The target was a DUF2461 domain-containing protein.

Target sequence: MKNIVEFLTQLKENNNRDWFTANKDAYKKAEKEFAEFTEKLIEGISKFDPLINNLHAKDCTFRIYRDVRFSPNKEPYKTHMAAYVCPKGKKSGLAGYYFHVEAPGSDYIGGHLLATGIHMPDPKVLQSIREDILDHGDSFDKAVKKAKGFELDQDLKLKKVPKDFPQDYKYGEYLKLKSYTLGKVVSDEFILSDKLLENCLTEYKKGLDFNNILNRAANFAFEEI

Starting nanobody, numbered sequentially along the chain: QVQLVESGGGLVQAGGSLRLSCAASGNISSADGAGWYRQTPGSQRELVATIGVRETYGAGNTNYVDSVKGRFTISGDNAKNTVYLQMSSLKPEDTAVYYCNLQYYKWGGDLAYAYWGQGTQVTVSS

Structure prediction before any mutation:
């Protein structure tokens, strides 16, 4: 992970096409190391989450190029590397395990992140999640609380419980969410540890029940019986 | 949908101070970040300062362009849904239209949405 952080730090300070082209070998080395870590992460997760199977790093990792078409920031490259290990890959719409390493001084997350869940779910998946919480709210609450050290993201909320749901429901605050993610910011020391993989897997296990609930609801929405 | 309104701009002498405000019609802690950008005629909008506003993580982390470090301070007040830029030791080169924004990112790092204000003029006379 050290080479990856060093490359991202240099990229943050030199975020332009000329520098990137001149340093493309350093990028390829960092990308390869991140892909190798991601392969190990996929394999480790598959031992406790049977929905994680038949995946490779390319199914879970993101390109370094920023989509700047609608952004006020025209810097061409991301100053982070991330993997989103979901059943069927990062774009499946299913709940998964998110790993994020970021250069110091970047303004995306502002640090390194471990997270689980579904970020910005499709509206029909969101509706299904809310229905599942209505029917099984105590189990959802237990799954959130089992993820010790993770925080349920409260930042994407509706002002009111959605109209289709009881306005005075015990877990109505969960129904207001537009994303269902548990996040844990980790230090540089955590990222640079020789035990990084082992520590990540220990943390991600805490989110398994949360992901299972979300994936039950997401699969129901996609199957639409 | 969030509407943003900047205020606090105006004419000031070099060495002076201004405080810009950006009032949001919605909850700013629902965003990942907030920022101030500035633009002079004929140029692209440039970053001035950013702050993390997400309540669960990243909140309070700040970044500044080198030319304003030590002179400008960005802050947020989630209770008032307002982002501030405290500007001190102003220089003529700080003259620009200042815009605030709120930014929402997808996992993987691509911008999902950004909301912008109309801008407020800051003019620093020598």
């Amino acid at each position: 992970m050290k080479n990856i952080v060093e490359f991202l730090t240099q990229l943050k300070e030199n975020n332009n096409r000329d520098w990137f082209t001149a340093n493309k070998d350093a990028y390829k080395k960092a990308e390869k190391e991140f892909a190798e870590f991601t392969e190990k992460l996929i394999e480790g997760i598959s031992k406790f989450d049977p929905l994680i199977n038949n995946l490779h790093a390319k199914d879970c990792t993101f390109r370094i190029y920023r989509d700047v078409r609608f952004s006020p920031n025209k810097e061409p490259y991301k100053t982070h590397m991330a993997a989103y290990v979901c059943p069927k890959g990062k774009k499946s719409g299913l709940a998964g395990y998110y790993f994020h390493v970021e250069a110091p001084g970047s303004d995306y997350i502002g640090g390194h992140l471990l997270a689980t869940g579904i970020h910005m779910p499709d509206p029909k998946v969101l509706q299904s999640i809310r229905e599942d919480i209505l029917d099984h709210g105590d189990s959802f609450d237990k799954a959130v609380k089992k993820a010790k050290g993770f925080e349920l993201d409260q930042d994407l909320k509706l002002k009111k419980v959605p109209k289709d749901f009881p306005q005075d429901y015990k877990y109505g605050e969960y129904l207001k969410l537009k994303s269902y993610t548990l996040g844990k910011v980790v230090s540089d020391e955590f990222i640079l540890s020789d035990k990084l993989l082992e520590n990540c897997l220990t943390e991600y296990k805490k989110g398994l029940d949360f992901n299972n609930i979300l994936n039950r609801a997401a699969n129901f929405a996609f199957e639409e019986i | 949908q969030v509407q943003l309104v900047e205020s606090g701009g105006g004419l000031v002498q070099a060495g002076g101070s201004l405080r810009l405000s950006c009032a949001a019609s919605g909850n700013i802690s629902s965003a990942d970040g907030a920022g101030w950008y500035r633009q002079t005629p004929g140029s692209q909008r440039e970053l001035v300062a950013t702050i993390g506003v997400r309540e669960t993580y990243g909140a309070g982390n700040t970044n500044y362009v080198d030319s304003v470090k030590g002179r400008f301070t960005i802050s947020g007040d989630n209770a008032k849904n307002t982002v501030y830029l405290q500007m001190s030791s102003l220089k003529p080169e700080d003259t620009a239209v200042y815009y605030c924004n709120l930014q929402y990112y997808k996992w993987g790092g691509d911008l999902a949405y950004a909301y912008w204000g109309q801008g407020t003029q800051v003019t620093v006379s020598s």

All structures and binding effects described here, however plausible, were computed rather than measured.

Trial 1 made Ser29→Gly/Ser30→Tyr/Arg54→Asp in the nanobody and was predicted to impair binding. No reliable complex emerged. In the parent, Ser30 made a backbone hydrogen bond with target Asp155, and CDR2 Arg54 formed salt bridges with target Asp153 and Asp155. An aspartate there probably met repulsion, though the CDR1 mutations may have contributed.

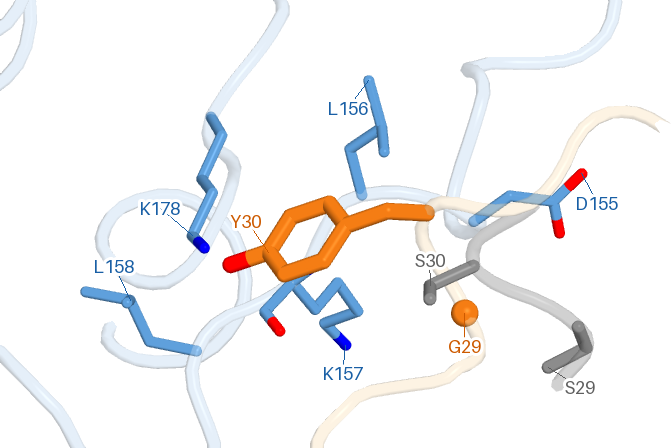
Ser30→Tyr and Ser29→Gly near target Asp155 and Leu156, with old side chains gray, new ones orange and target residues blue. Only one of the repeated predictions is pictured each time, with dashes for its possible hydrogen bonds; only those that persist from model to model count as bonds in the text.

Trial 2, Tyr57→Phe/Tyr105→Thr/Trp107→Ser, was expected to hurt, and its placement was uncertain. CDR3 Trp107 had nestled among target Tyr84, Tyr98, Ala115, His119 and Thr181. Serine could hardly fill that aromatic pocket, a likelier cause than the loss of Tyr105, which only grazed the target.

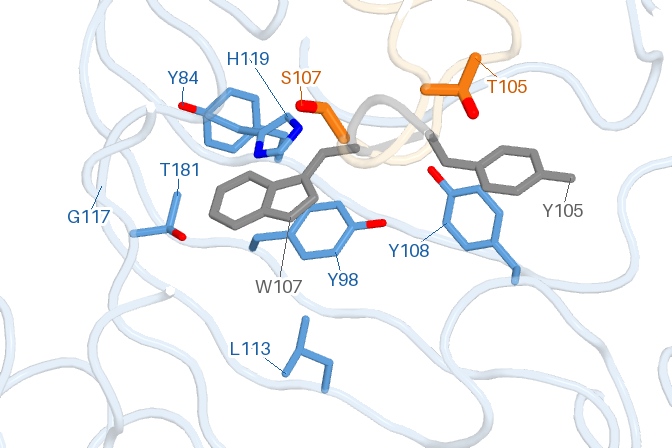
Trp107→Ser and Tyr105→Thr with target Tyr84, Tyr98 and His119.

In trial 3, Thr56→Tyr/Lys106→Leu/Trp107→Ser/Leu111→Val was disfavored by the calculation, again without a dependable pose. Of the replaced residues, only Trp107 had made substantial contact, which pointed back to the emptied pocket.

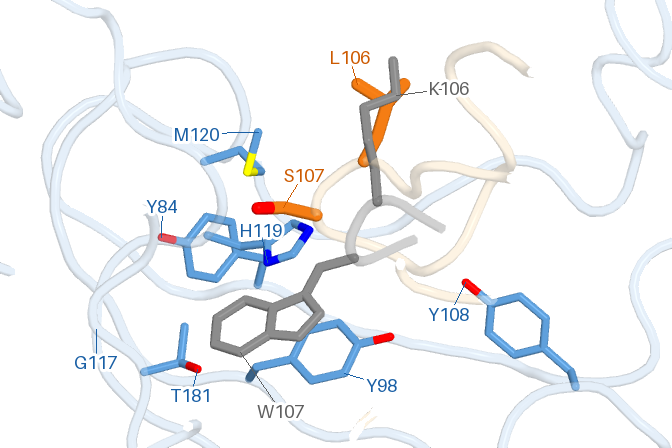
Trp107→Ser and Lys106→Leu with target Tyr98, His119 and Met120.

Trial 4 combined Thr56→Phe/Tyr104→Arg/Asp110→His/Leu111→Ile and was predicted to impair binding. The pose was unresolved even with Trp107 intact. In the parent's CDR3, Tyr104 lay against target Leu156 and Asp110 paired with target Lys78, so losing either the ring or the negative charge could have mattered.

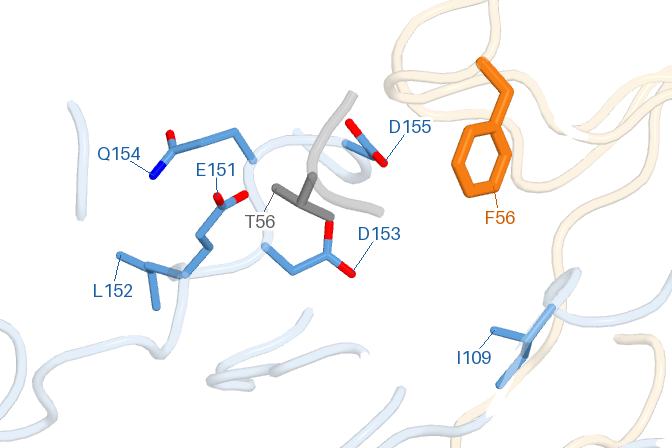
Thr56→Phe beside target Glu151, Asp153 and Asp155.

Trial 5, Trp107→Gln/Gly108→Phe/Asp110→Ala, was expected to hurt and gave no trustworthy complex. Besides removing the indole and the salt bridge, it added bulk at Gly108, whose backbone had hydrogen-bonded to target Lys78, His80 and Tyr98. That close approach plausibly left little room for a side chain.

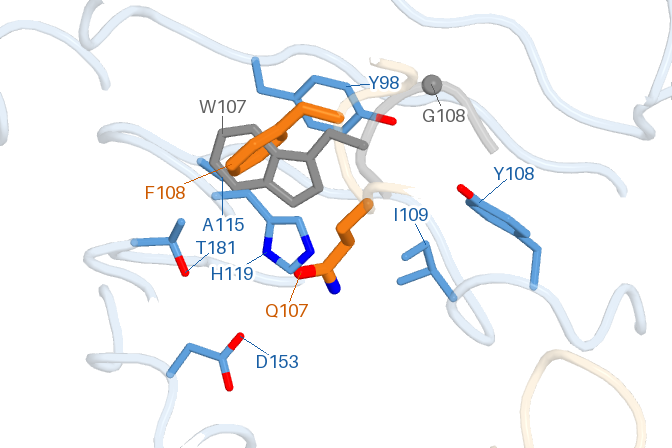
Trp107→Gln and Gly108→Phe with target Tyr98, Ala115 and His119.

Trial 6 introduced Arg54→Tyr/Tyr104→Ile/Tyr105→Leu/Trp107→Met, which the calculation disfavored and could not place reliably. Tyrosine lacked the charge that had paired Arg54 with the target's aspartates, and flexible methionine was probably a poor substitute for the broad, flat indole.

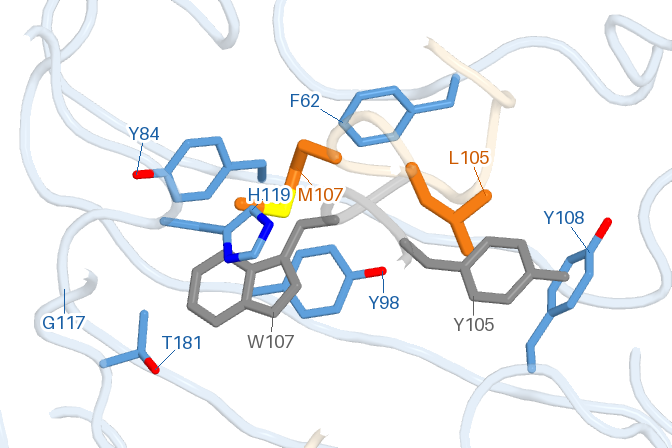
Trp107→Met and Tyr105→Leu with target Tyr84, Tyr98 and Tyr108.

In trial 7, Ser30→Phe/Thr50→Glu/Tyr105→Met left predicted binding about unchanged. In a shifted pose, Phe30 met target Met120, Leu156 and Lys178, and Glu50 formed a salt bridge with target Arg69, while Met105 stayed peripheral. Losing the backbone bond to target Asp155 may have offset these gains. The starting design remained the parent.

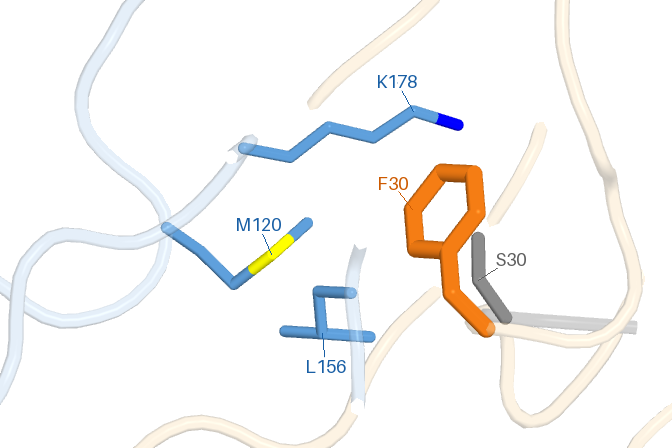
Ser30→Phe with target Met120, Leu156 and Lys178.

Trial 8, Ser29→Thr/Tyr105→Arg/Leu111→Met, was predicted to improve binding and became the parent. The pose moved. Whereas Tyr105 had skimmed the surface, Arg105 lay against target Asp107 and Tyr108, forming a salt bridge with the aspartate and a hydrogen bond to its backbone. Thr29 and Met111 made little contact, so engaging this target loop seemed the likeliest explanation.

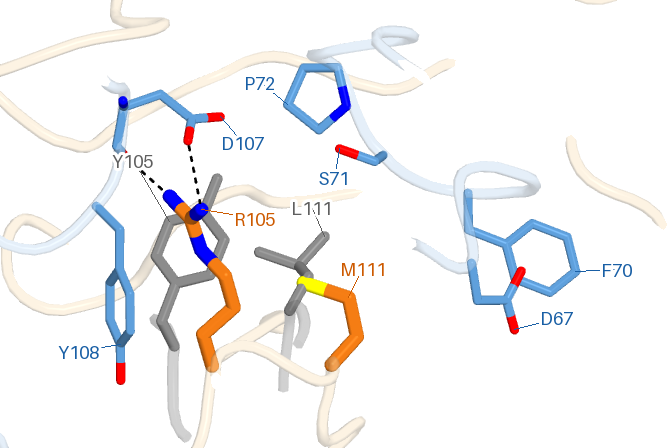
Tyr105→Arg and Leu111→Met with target Asp67, Asp107 and Tyr108.

Trial 9 made Thr29→Ser/Gly33→Ile/Arg105→Leu and was strongly favored by the calculation. After another shift, Leu105 kept contact with target Tyr108, a good partner for a nonpolar side chain. The salt bridge was gone, but target Asp107 gained packing from CDR1 Ile33 and a hydrogen bond from binder Thr50, while binder Asp32 reached target Tyr108. This broader grip may explain the gain, and all three mutations were carried forward.

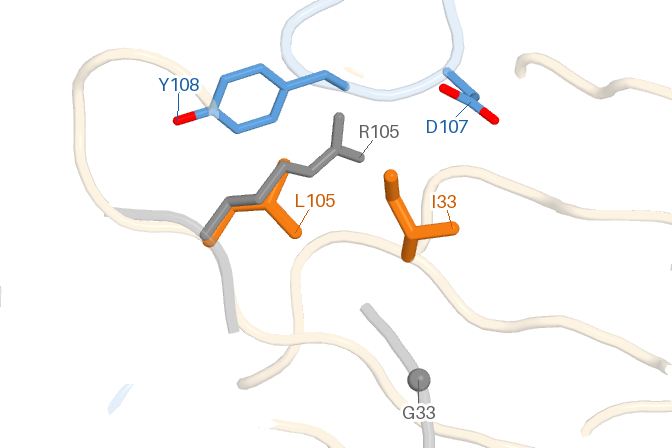
Arg105→Leu and Gly33→Ile with target Asp107 and Tyr108.

Trial 10, Ile33→Val/Thr50→Ser/Gly108→Val, was expected to hurt badly and yielded no credible pose. The first two mutations trimmed residues touching target Asp107. The third put a branched side chain where glycine's backbone bonded to the target, probably the greater disruption.

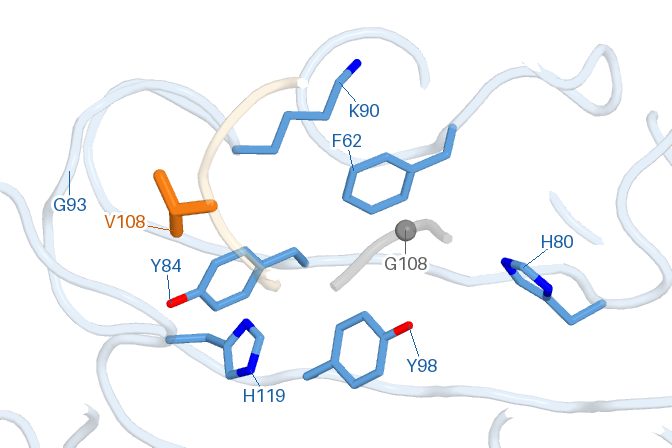
Gly108→Val among target His80, Tyr84 and Tyr98.

In trial 11, Thr50→Leu/Gly52→Ala/Tyr57→Phe/Gly108→Ile was predicted to impair binding severely, with no settled pose. Leucine could not reproduce Thr50's hydrogen bond to target Asp107, and isoleucine probably crowded the CDR3 tip, as suspected for the other Gly108 replacements.

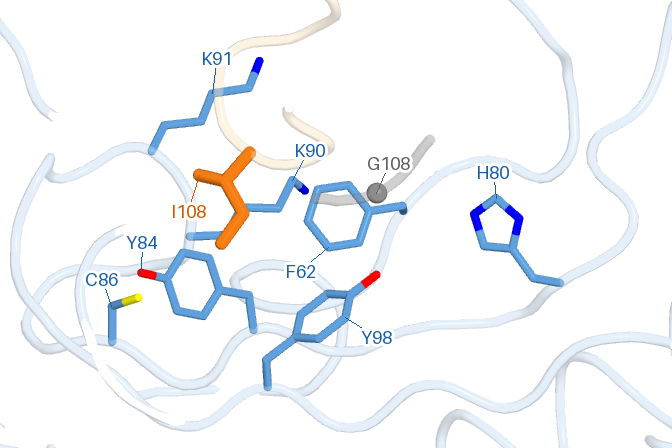
Gly108→Ile among target Phe62, His80 and Tyr98.

Trial 12 combined Glu55→Arg/Thr56→Tyr/Lys106→Arg/Met111→Leu and was expected to help, so it became the parent. CDR2 Glu55 had sat near the like charge of target Asp155, and Arg55 formed a salt bridge instead. That reversal plausibly outweighed losing Thr56's hydrogen bond to the same aspartate and Met111's packing around target Pro72. Arg106 preserved a backbone bond to target Tyr108.

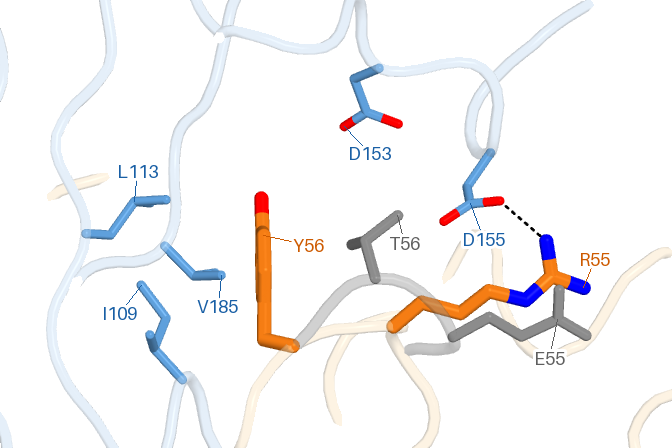
Thr56→Tyr and Glu55→Arg with target Asp153, Asp155 and Val185.

Trial 13, Asp32→Gly/Tyr56→Asn/Gly58→Ala/Leu105→Thr, was strongly disfavored by the calculation. The smaller residues at 32 and 105 both lost their packing against target Tyr108, and Ala58 lacked glycine's backbone bond with target Ile109. A new hydrogen bond from Asn56 to target Glu151 apparently could not compensate for releasing that loop.

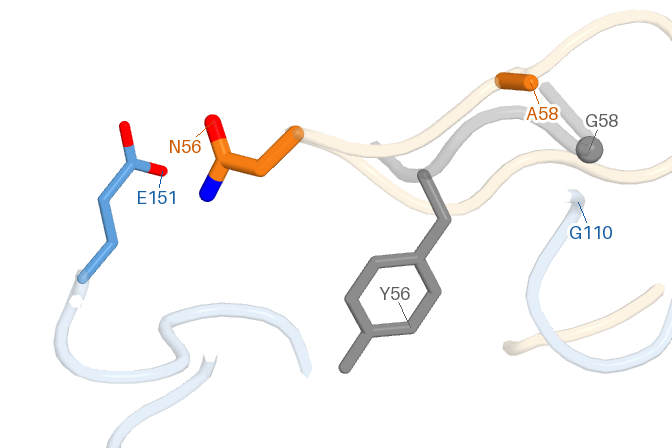
Tyr56→Asn and Gly58→Ala with target Gly110 and Glu151.

Trial 14 introduced Ser30→Ala/Ile33→Arg/Gly52→Ser/Tyr56→Leu and was predicted to improve binding. Arg33 retained isoleucine's contact with target Asp107 and added a salt bridge and a hydrogen bond to its backbone, while Ser52 drew against the same residue. Leu56 lay along target Glu151 and Asp153, where tyrosine had made little contact, and Ala30 added packing with target Asp155. No single mutation could be credited, and the set became the parent.

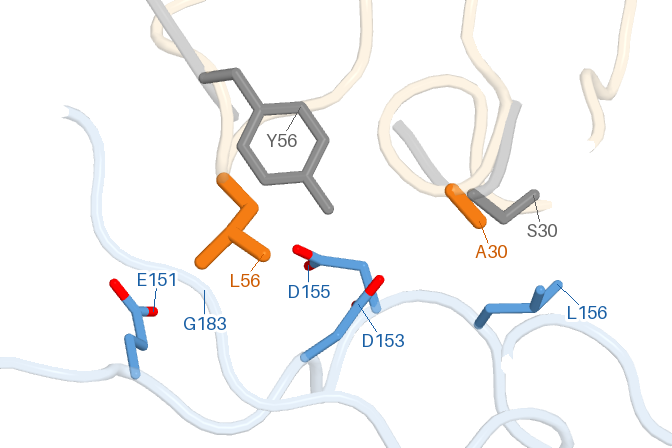
Tyr56→Leu and Ser30→Ala with target Glu151, Asp153, Asp155 and Leu156.

In trial 15, Ser52→Ile/Leu105→Trp/Arg106→Leu was expected to hurt greatly. Residue 52 moved from target Asp107 to Ile109, and framework packing with target Pro72 and Asn73 was reduced. Trp105 and Leu106 kept their predecessors' interactions, however, so the contacts did not fully explain so large a drop.

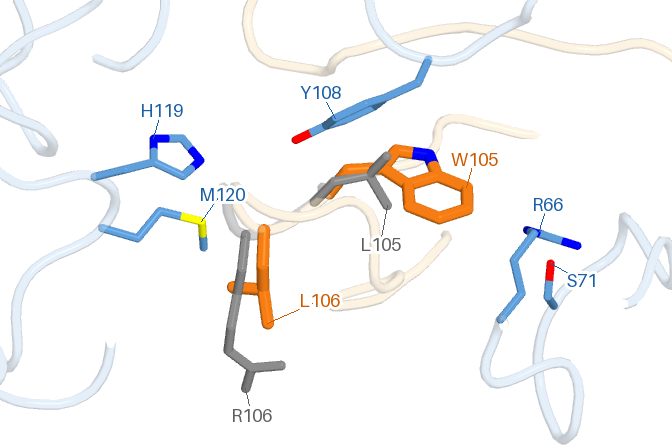
Leu105→Trp and Arg106→Leu with target Tyr108, His119 and Met120.

Trial 16, Ala30→Leu/Ser52→Pro/Arg106→Tyr/Tyr113→Leu, was predicted to impair binding sharply. The pose shifted, Pro52 let go of target Asp107, and Leu113 lost tyrosine's contact with target Met120. Leu30 traded target Asp155 for Lys178, while Tyr106 kept its backbone bond. Proline may also have distorted CDR2.

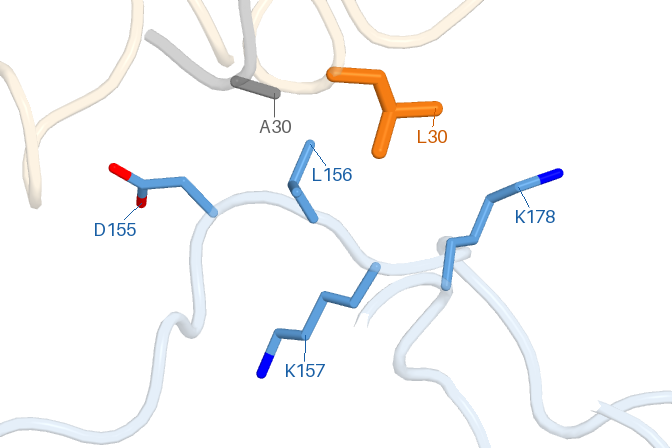
Ala30→Leu with target Asp155, Leu156 and Lys178.

Trial 17 made Arg106→Ile/Gly109→Arg/Tyr113→Phe and was disfavored by the calculation. In an altered pose, Ile106 lost the backbone bond to target Tyr108, Phe113 left target Met120, and Arg109 only brushed target Phe62. Branching at 106 or bulk at 109 may have reshaped CDR3.

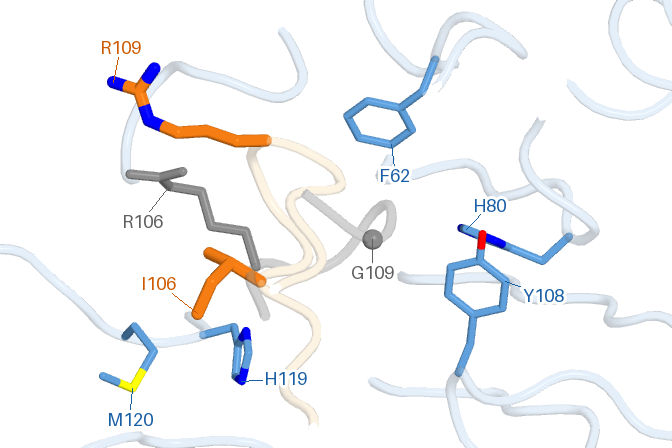
Arg106→Ile and Gly109→Arg with target Phe62, Tyr108 and His119.

The best design was that of trial 14, predicted to bind far better than the start and modelled with a confident interface. Its net mutations were Ser30→Ala/Gly33→Arg/Gly52→Ser/Glu55→Arg/Thr56→Leu/Tyr105→Leu/Lys106→Arg.

Final sequence: QVQLVESGGGLVQAGGSLRLSCAASGNISAADRAGWYRQTPGSQRELVATISVRRLYGAGNTNYVDSVKGRFTISGDNAKNTVYLQMSSLKPEDTAVYYCNLQYLRWGGDLAYAYWGQGTQVTVSS

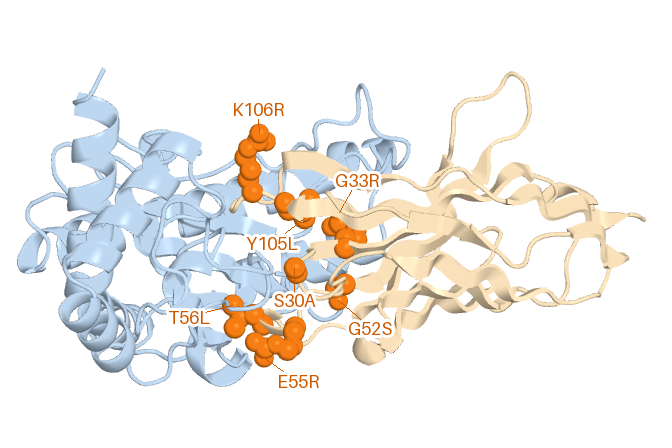
The final complex, with the target pale blue, the binder pale orange and side chains that differ from the start as orange spheres.

Because mutations always came in groups, the preferences at each position remained inferences. The predictions favored a CDR3 anchor: Trp107 in the pocket lined by target Tyr84, Tyr98 and His119, Gly108 allowing close backbone hydrogen bonds, and acidic Asp110 facing target Lys78. They also favored surrounding target Asp107 with positive Arg33 and small, polar Thr50 and Ser52, while binder Asp32 and a medium-sized Leu105 rested against target Tyr108. The target's acidic stretch of Glu151, Asp153 and Asp155 suited arginines at binder positions 54 and 55, with Leu56 alongside.

The calculations disfavored every design that replaced Trp107 or Gly108, removed the charge at 54 or 110, put isoleucine or proline at 52, or replaced Tyr113. They argued for keeping the anchor intact, tightening the hold on the neighboring target loop, and keeping negative side chains away from the acidic stretch.